# Substitutions in a helical minibinder against a soybean TRAF-type domain-containing protein

The binder covers a surface of short strands and adjoining loops on a TRAF-type domain-containing protein from Glycine max, where exposed nonpolar side chains lie among charged ones. The starting design, a 90-residue minibinder, meets this surface with helices 1 and 3.

Target sequence: MEAVSDQDTSICTHCDRAIPAANIDLHYAHCSRKLEKCKVCGDMVPRKNAEDHYLSTHAPVSCSLCSETMERDILDIHKGENCPQRIVTCQFCEFPLPAIDLAEHQEVCGNRTELCHLCNKYVRLRERFSHEARCNGIQDSSVGTSRNVREAEREQVLEEAAAATE

Starting binder sequence: GDEEEEEEEERRRRRHRRRRRLRDELMEKFMESTSRFRGLDPKEAREYAREIIEFLRKLLEEAEDEVVRAFIKAFMEQLDKIYRRRLRRQ

In silico complex, binder last:
Amino acid sequence: MEAVSDQDTSICTHCDRAIPAANIDLHYAHCSRKLEKCKVCGDMVPRKNAEDHYLSTHAPVSCSLCSETMERDILDIHKGENCPQRIVTCQFCEFPLPAIDLAEHQEVCGNRTELCHLCNKYVRLRERFSHEARCNGIQDSSVGTSRNVREAEREQVLEEAAAATE
Amino acid sequence: GDEEEEEEEERRRRRHRRRRRLRDELMEKFMESTSRFRGLDPKEAREYAREIIEFLRKLLEEAEDEVVRAFIKAFMEQLDKIYRRRLRRQ
């Protein structure tokens, strides 16, 4: 079994592979006859399949979100990075919405407040995660908060006790 | 002609309006769901999350519009993420 040294190879000008010099003419005849380089992606494809390769790989497609036509091989990248209608999430409320709307939404959303059920204080959404990590549950008695069922039961017990002292 | 172009434009506008209405309904549902979810104890939260996911799954099965389907899938993904995050903090 003989090893072919790099000094004994020639580069096929059709496919750019290094071929043993003794075999280069035969290789080139088969290579140039059977294969062609895709003008779009540079892949070597069988000539008999070149149209099917183009149609399945490169022929234009439309983005289902923004309706823009583009090459098939960039559709996934477009949907993930460039489509203005791609779905992203607000960093404050985590609602999914189109990328083109995100900045305007976040300007308002971060300043919106919601009640923390542990301490009964209103917290800005931009501060929600920080608050949740540090909240100690101390309730502000000045906030009129609707009571849950457990607190309703406590009020009933107090009412019953008051009636008993008559 | 011009009549055909005007009719196609009107169809596009009607489709856009339907998509926007559904998106607004889902946003309202999402906000209501996440607010309620944060106020529930762990057992109630688990049951509520299951209820909401089942509702969205049925809506997804009925939806044919790819834009609508994308929003429903994103809604489901975000609710699941929020639900799992709450369970880890207990």

Target Ile87, Phe95, Pro96 and Pro98 form a hydrophobic patch, bordered by the acidic Glu94, Asp101 and Glu114. All structures and binding effects described here are computed, not measured. Each step makes substitutions in the current lead, the best binder design so far.

## p.Glu66Gln + p.Ala74Gln + p.Arg89Glu

On binder helix 3, Glu66 grazes target Ser64, Ala74 rests against target Ile87 and Pro96, and Arg89 forms a salt bridge with target Glu132. Predicted affinity falls sharply, and the starting design is retained. No reliable pose emerges, so new contacts cannot be assigned. Glutamine may be too large and polar for position 74, although its effect is not isolated.

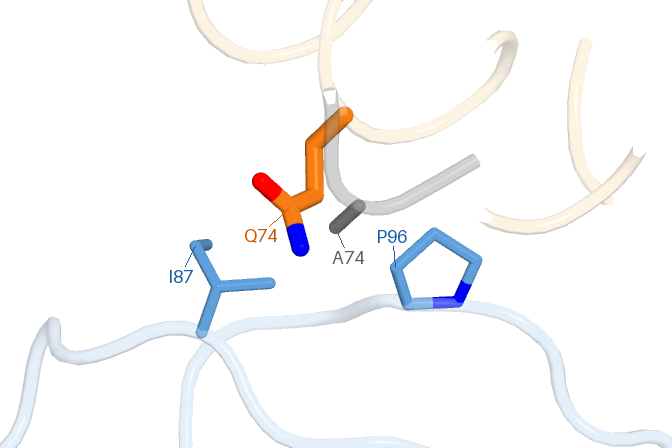
The p.Ala74Gln site, with the old side chain gray, the new one orange, and target Ile87 and Pro96 blue. In every panel, a dashed line is a polar contact in that particular model; some don't hold up in repeat predictions, and the text doesn't count them.

## p.Met27His

Binder Met27, on helix 1, lies against target Phe95. The substitution is expected to enhance affinity and is carried forward. In a shifted pose, histidine keeps that contact and also reaches target His105, while binder Arg89 loses its salt bridge. A more polar side chain may suit this edge of the hydrophobic patch.

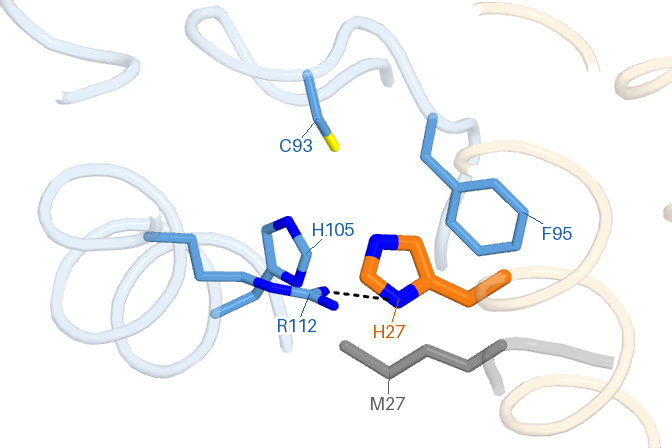
The p.Met27His site with target Cys93, Phe95, His105 and Arg112.

## p.Thr34Arg + p.Arg36Met + p.Gly39Thr

Further along binder helix 1, Thr34 and Arg36 make no lasting target contact, and Gly39 brushes target His117. The variant ranks higher and becomes the current lead.

The pose shifts, and binder Arg34 lies against target Cys93, hydrogen-bonds to its backbone and forms a salt bridge with target Glu114. Positions 36 and 39 gain no contacts. Arginine's reach and charge plausibly explain the gain, despite the nearby positive charge of target Arg128, but the three substitutions are only tested together.

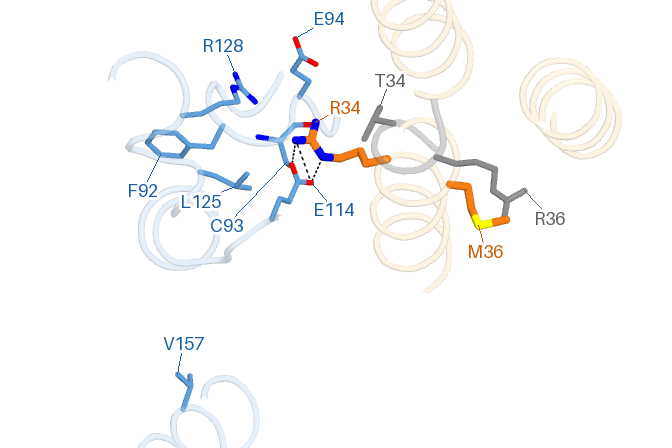
The p.Thr34Arg + p.Arg36Met sites, with target residues including Cys93, Glu114 and Arg128.

## p.Glu51Met

Binder Glu51 sits on helix 2 without a consistent target partner. Predicted affinity is essentially unchanged, and the substitution is dropped. Methionine finds no partner either, which probably explains the result, although binder Thr39 settles against target His117.

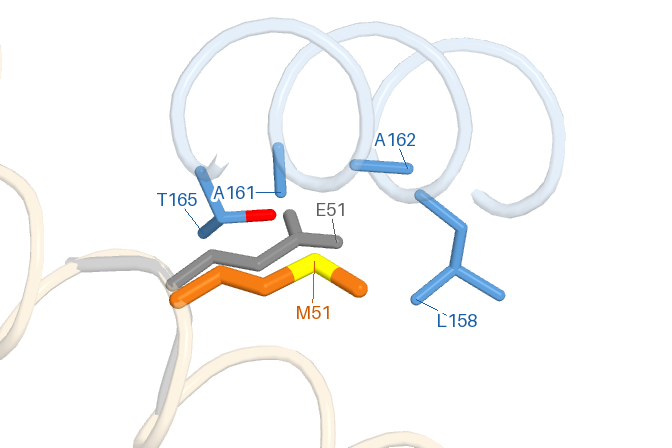
The p.Glu51Met site with target Leu158, Ala161, Ala162 and Thr165, the old binder overlaid on the new pose.

## p.His27Gln + p.Arg38Leu

Binder His27 contacts target Phe95 and His105, while Arg38, on the same helix, hydrogen-bonds to the backbone of target Leu115. The pair ranks about level with the current lead and is not adopted.

Glutamine keeps only the Phe95 contact. Leucine lies against target Glu114 and makes a backbone hydrogen bond to target His117. Binder Phe30 also gains contact with target Pro96, and binder Arg89 recovers its salt bridge, so gains may offset losses.

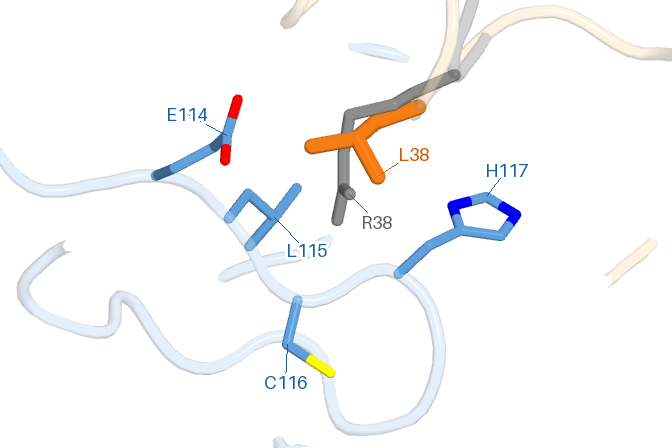
The p.Arg38Leu site with target Glu114 through His117.

## p.Phe30Leu + p.Arg34Asn

Binder Phe30, on helix 1, covers target Glu94 and Phe95, and binder Arg34 engages target Cys93 and Glu114. This variant is expected to be a much weaker binder and is discarded.

Leucine only skims target Phe95, and asparagine rests on that ring instead of reaching arginine's partners. The pose shifts: binder Arg23 loses its salt bridge to target Asp101, binder Asp24 approaches that like charge, and binder Phe71 leaves target Phe95 and Pro96. Shortening both side chains may remove an anchor for the whole helix, though neither substitution can be blamed alone.

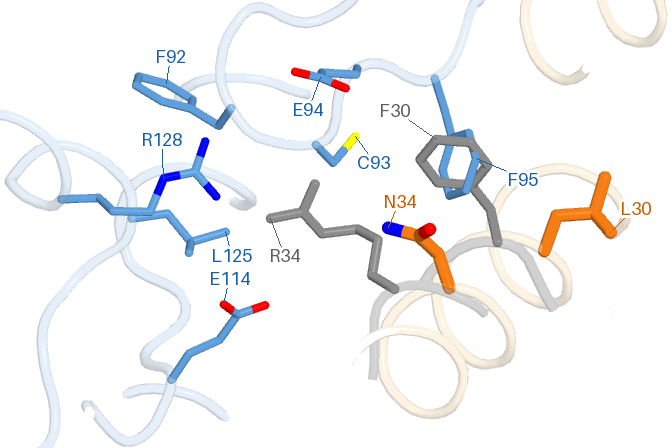
The p.Phe30Leu + p.Arg34Asn sites, with target residues including Cys93, Glu94, Phe95 and Glu114.

## p.Phe30Met + p.Arg38Lys

This step replaces the binder ring over target Glu94 and Phe95 and the arginine bonded to target Leu115. Predicted affinity holds roughly steady, so the current lead stands. Methionine retains the Phe95 contact, and lysine pairs with target Glu114. That salt bridge, with added packing from binder Leu26 and Thr39, may compensate for losses that include the hydrogen bond from binder Arg34 to target Cys93.

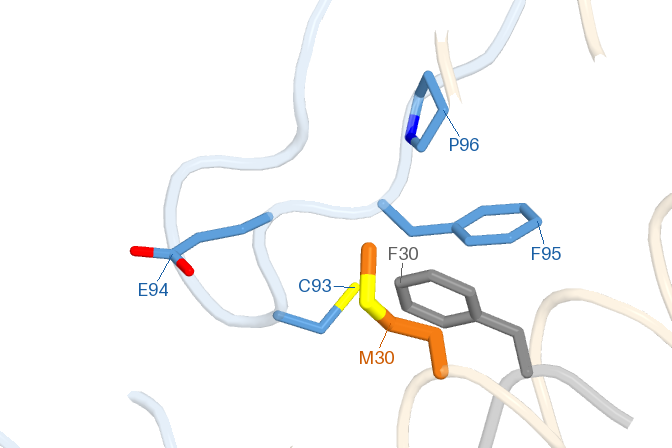
The p.Phe30Met site with target Cys93 through Pro96.

## p.Phe71Val + p.Ile82Met

On binder helix 3, Phe71 contacts target Phe95 and Pro96, and Ile82 contacts target Glu94. Predicted affinity rises, and both substitutions enter the current lead.

Valine sits against target Pro98, while methionine has no lasting partner. Binder Leu26, Phe30 and Val67 gain contacts with target Phe95, Pro96 and Gln85, respectively, as some packing elsewhere is lost. The smaller valine may let both helices settle differently over the patch, but its contribution is not separated from methionine's.

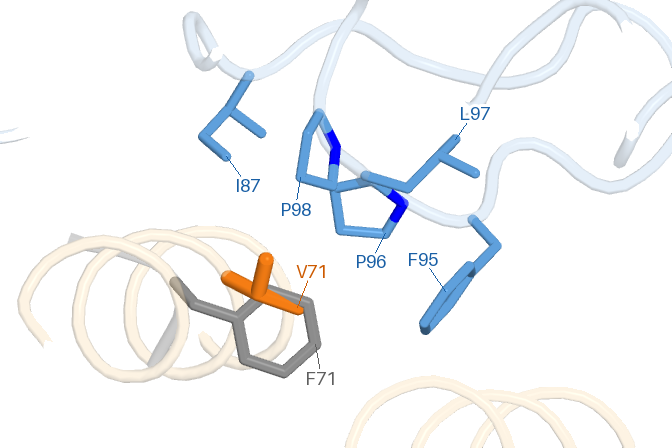
The p.Phe71Val site with target Ile87 and Phe95 through Pro98.

## p.Arg19Ser + p.Arg23Gln + p.Val67Phe

On binder helix 1, Arg19 grazes target Gln85 and Arg23 pairs with target Asp101; on helix 3, Val67 contacts target Leu65 and Gln85. The combination is expected to reduce affinity and is set aside.

Serine makes no steady contact, glutamine trades the salt bridge for target Pro98, and phenylalanine meets target Gln85 and Pro98 but not Leu65. Binder Phe30 and Ala70 lose packing on the patch. Extra bulk at position 67, reduced positive charge, or both could be responsible.

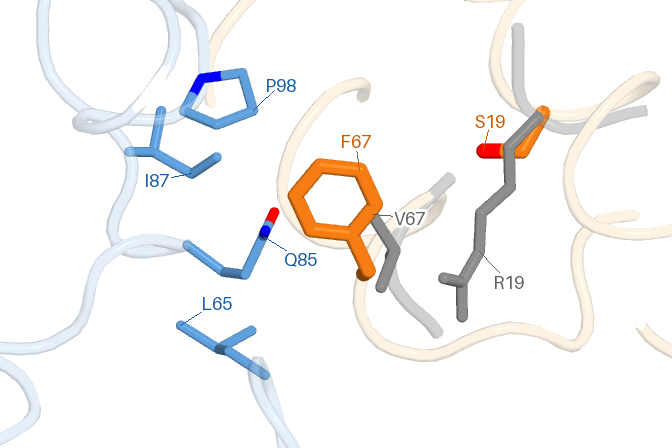
The p.Arg19Ser + p.Val67Phe sites with target Leu65, Gln85, Ile87 and Pro98, the old binder overlaid on the new pose.

## p.Arg23Ile + p.Asp80Asn + p.Leu87Arg

Binder Arg23 bridges to target Asp101, whereas binder Asp80 and Leu87, on helix 3, lack steady target partners. The ranking hardly moves, and none of the substitutions is kept. Isoleucine lies against target Phe95 and Pro98, and the other two positions remain unengaged. Nonpolar packing may stand in for the salt bridge.

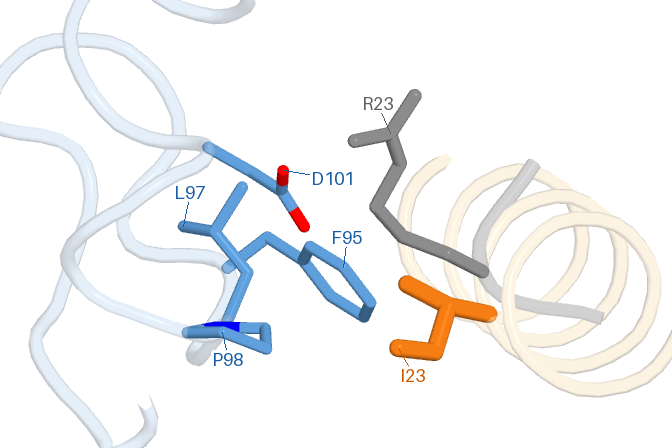
The p.Arg23Ile site with target Phe95, Leu97, Pro98 and Asp101.

## p.Phe30Tyr

In the current lead, binder Phe30 spans target Glu94, Phe95 and Pro96. Adding a hydroxyl is expected neither to help nor to hurt, so phenylalanine stays. Tyrosine covers target Cys93 through Phe95 and hydrogen-bonds to the backbone of Cys93 and Glu94. These bonds may only repay the lost Pro96 contact and the cost of removing water from the hydroxyl.

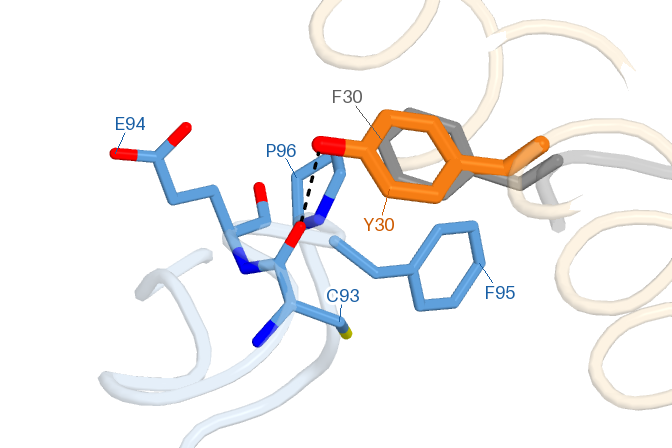
The p.Phe30Tyr site with target Cys93 through Pro96.

## p.Arg38Phe + p.Glu66Met

Binder Arg38 bonds to the backbone of target Leu115, and binder Glu66 rests on target Ser64. Expected affinity is comparable, and the pair is not retained. Phenylalanine lies against target His117, perhaps making up for the hydrogen bond, while methionine preserves the Ser64 contact without a charge.

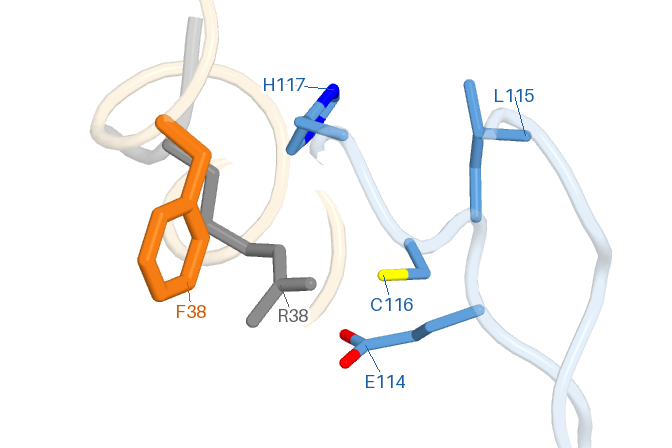
The p.Arg38Phe site with target Glu114 through His117.

## p.Arg38Thr

Here binder Arg38, the hydrogen-bond donor to target Leu115, is replaced alone. The variant ranks alongside the current lead without displacing it. Threonine loses the bond and only brushes target His117, suggesting that this peripheral interaction contributes little.

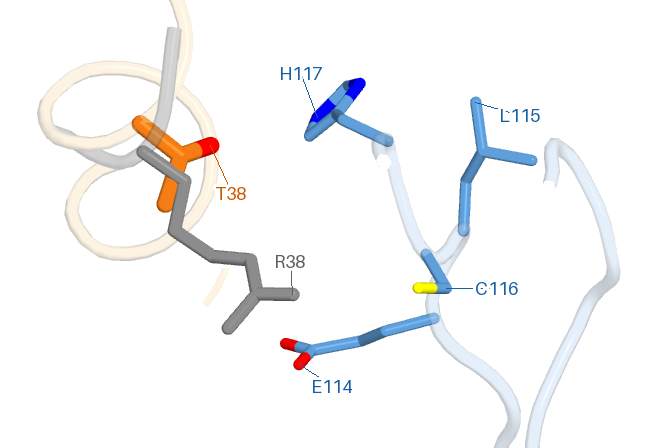
The p.Arg38Thr site with target Glu114 through His117.

## p.Leu26Met

Binder Leu26, on helix 1, touches target Phe95. No appreciable change in affinity is predicted, and leucine remains. Methionine touches the same ring, so either of these similarly sized nonpolar side chains appears adequate.

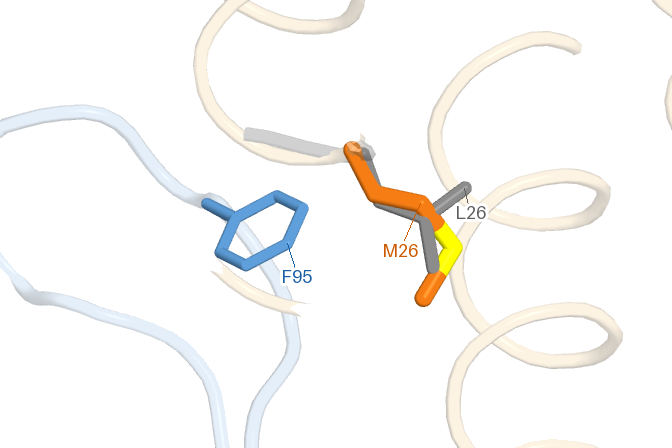
The p.Leu26Met site with target Phe95, the old binder overlaid on the new pose.

## p.Phe75Trp

Binder Phe75, on helix 3, makes glancing contact with target Pro96. The variant is expected to bind about equally well and is not carried forward. Tryptophan's contact is just as marginal, and nearby packing is both gained and lost, so the larger ring seems to add little useful surface.

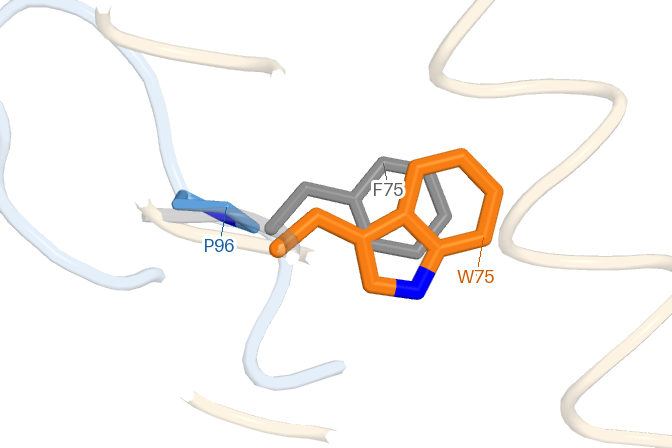
The p.Phe75Trp site with target Pro96, the old binder overlaid on the new pose.

## p.Arg23Lys + p.Phe30His + p.Arg85His

Binder Arg23 and Arg85, the latter on helix 3, form salt bridges with target Asp101 and Glu94, respectively. Binder Phe30 covers target Glu94 through Pro96. Predicted affinity stays about the same, leaving the current lead in place.

Lysine preserves its salt bridge and adds contact with target Pro98. Binder His30 still covers target Glu94 and Phe95, while binder His85 disengages. Conserved charge at position 23 and a flat ring at 30 may cushion the change, and the bridge from position 85 appears dispensable here.

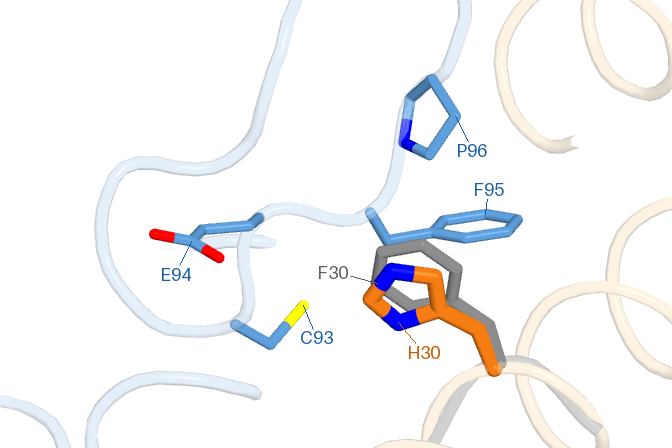
The p.Phe30His site with target Cys93 through Pro96, the old binder overlaid on the new pose.

## The resulting design and the target's preferences

The best design overall carries p.Met27His + p.Thr34Arg + p.Arg36Met + p.Gly39Thr + p.Phe71Val + p.Ile82Met. It ranks far higher than the starting design, and its interface is predicted with confidence.

Final binder sequence: GDEEEEEEEERRRRRHRRRRRLRDELHEKFMESRSMFRTLDPKEAREYAREIIEFLRKLLEEAEDEVVRAVIKAFMEQLDKMYRRRLRRQ

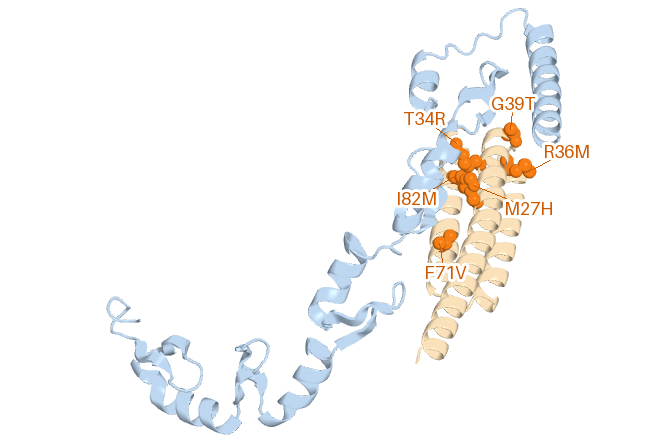
The final complex, with the target pale blue, the binder pale orange, and side chains that differ from the start as orange spheres.

The predictions favor a binder that covers the target's hydrophobic patch and meets its rim with polar groups. On binder helix 1, that means leucine or methionine at 26, histidine or possibly glutamine at 27, and a ring or methionine at 30, all against target Phe95. They also favor designs with arginine at 34, reaching target Glu114 and the Cys93 backbone. On helix 3, the preferred design places compact nonpolar residues, Val67, Ala70, Val71 and Ala74, against target Leu65, Ile87, Pro98 and Pro96, respectively.

Binder position 23 appears to accept either a positive charge or nonpolar packing, and position 38 tolerates widely varied side chains. The changes to avoid, each inferred from combined substitutions, are shortening positions 30 and 34 together, placing a larger polar residue at 74, and adding bulk at 67 while removing positive charge from 19 and 23.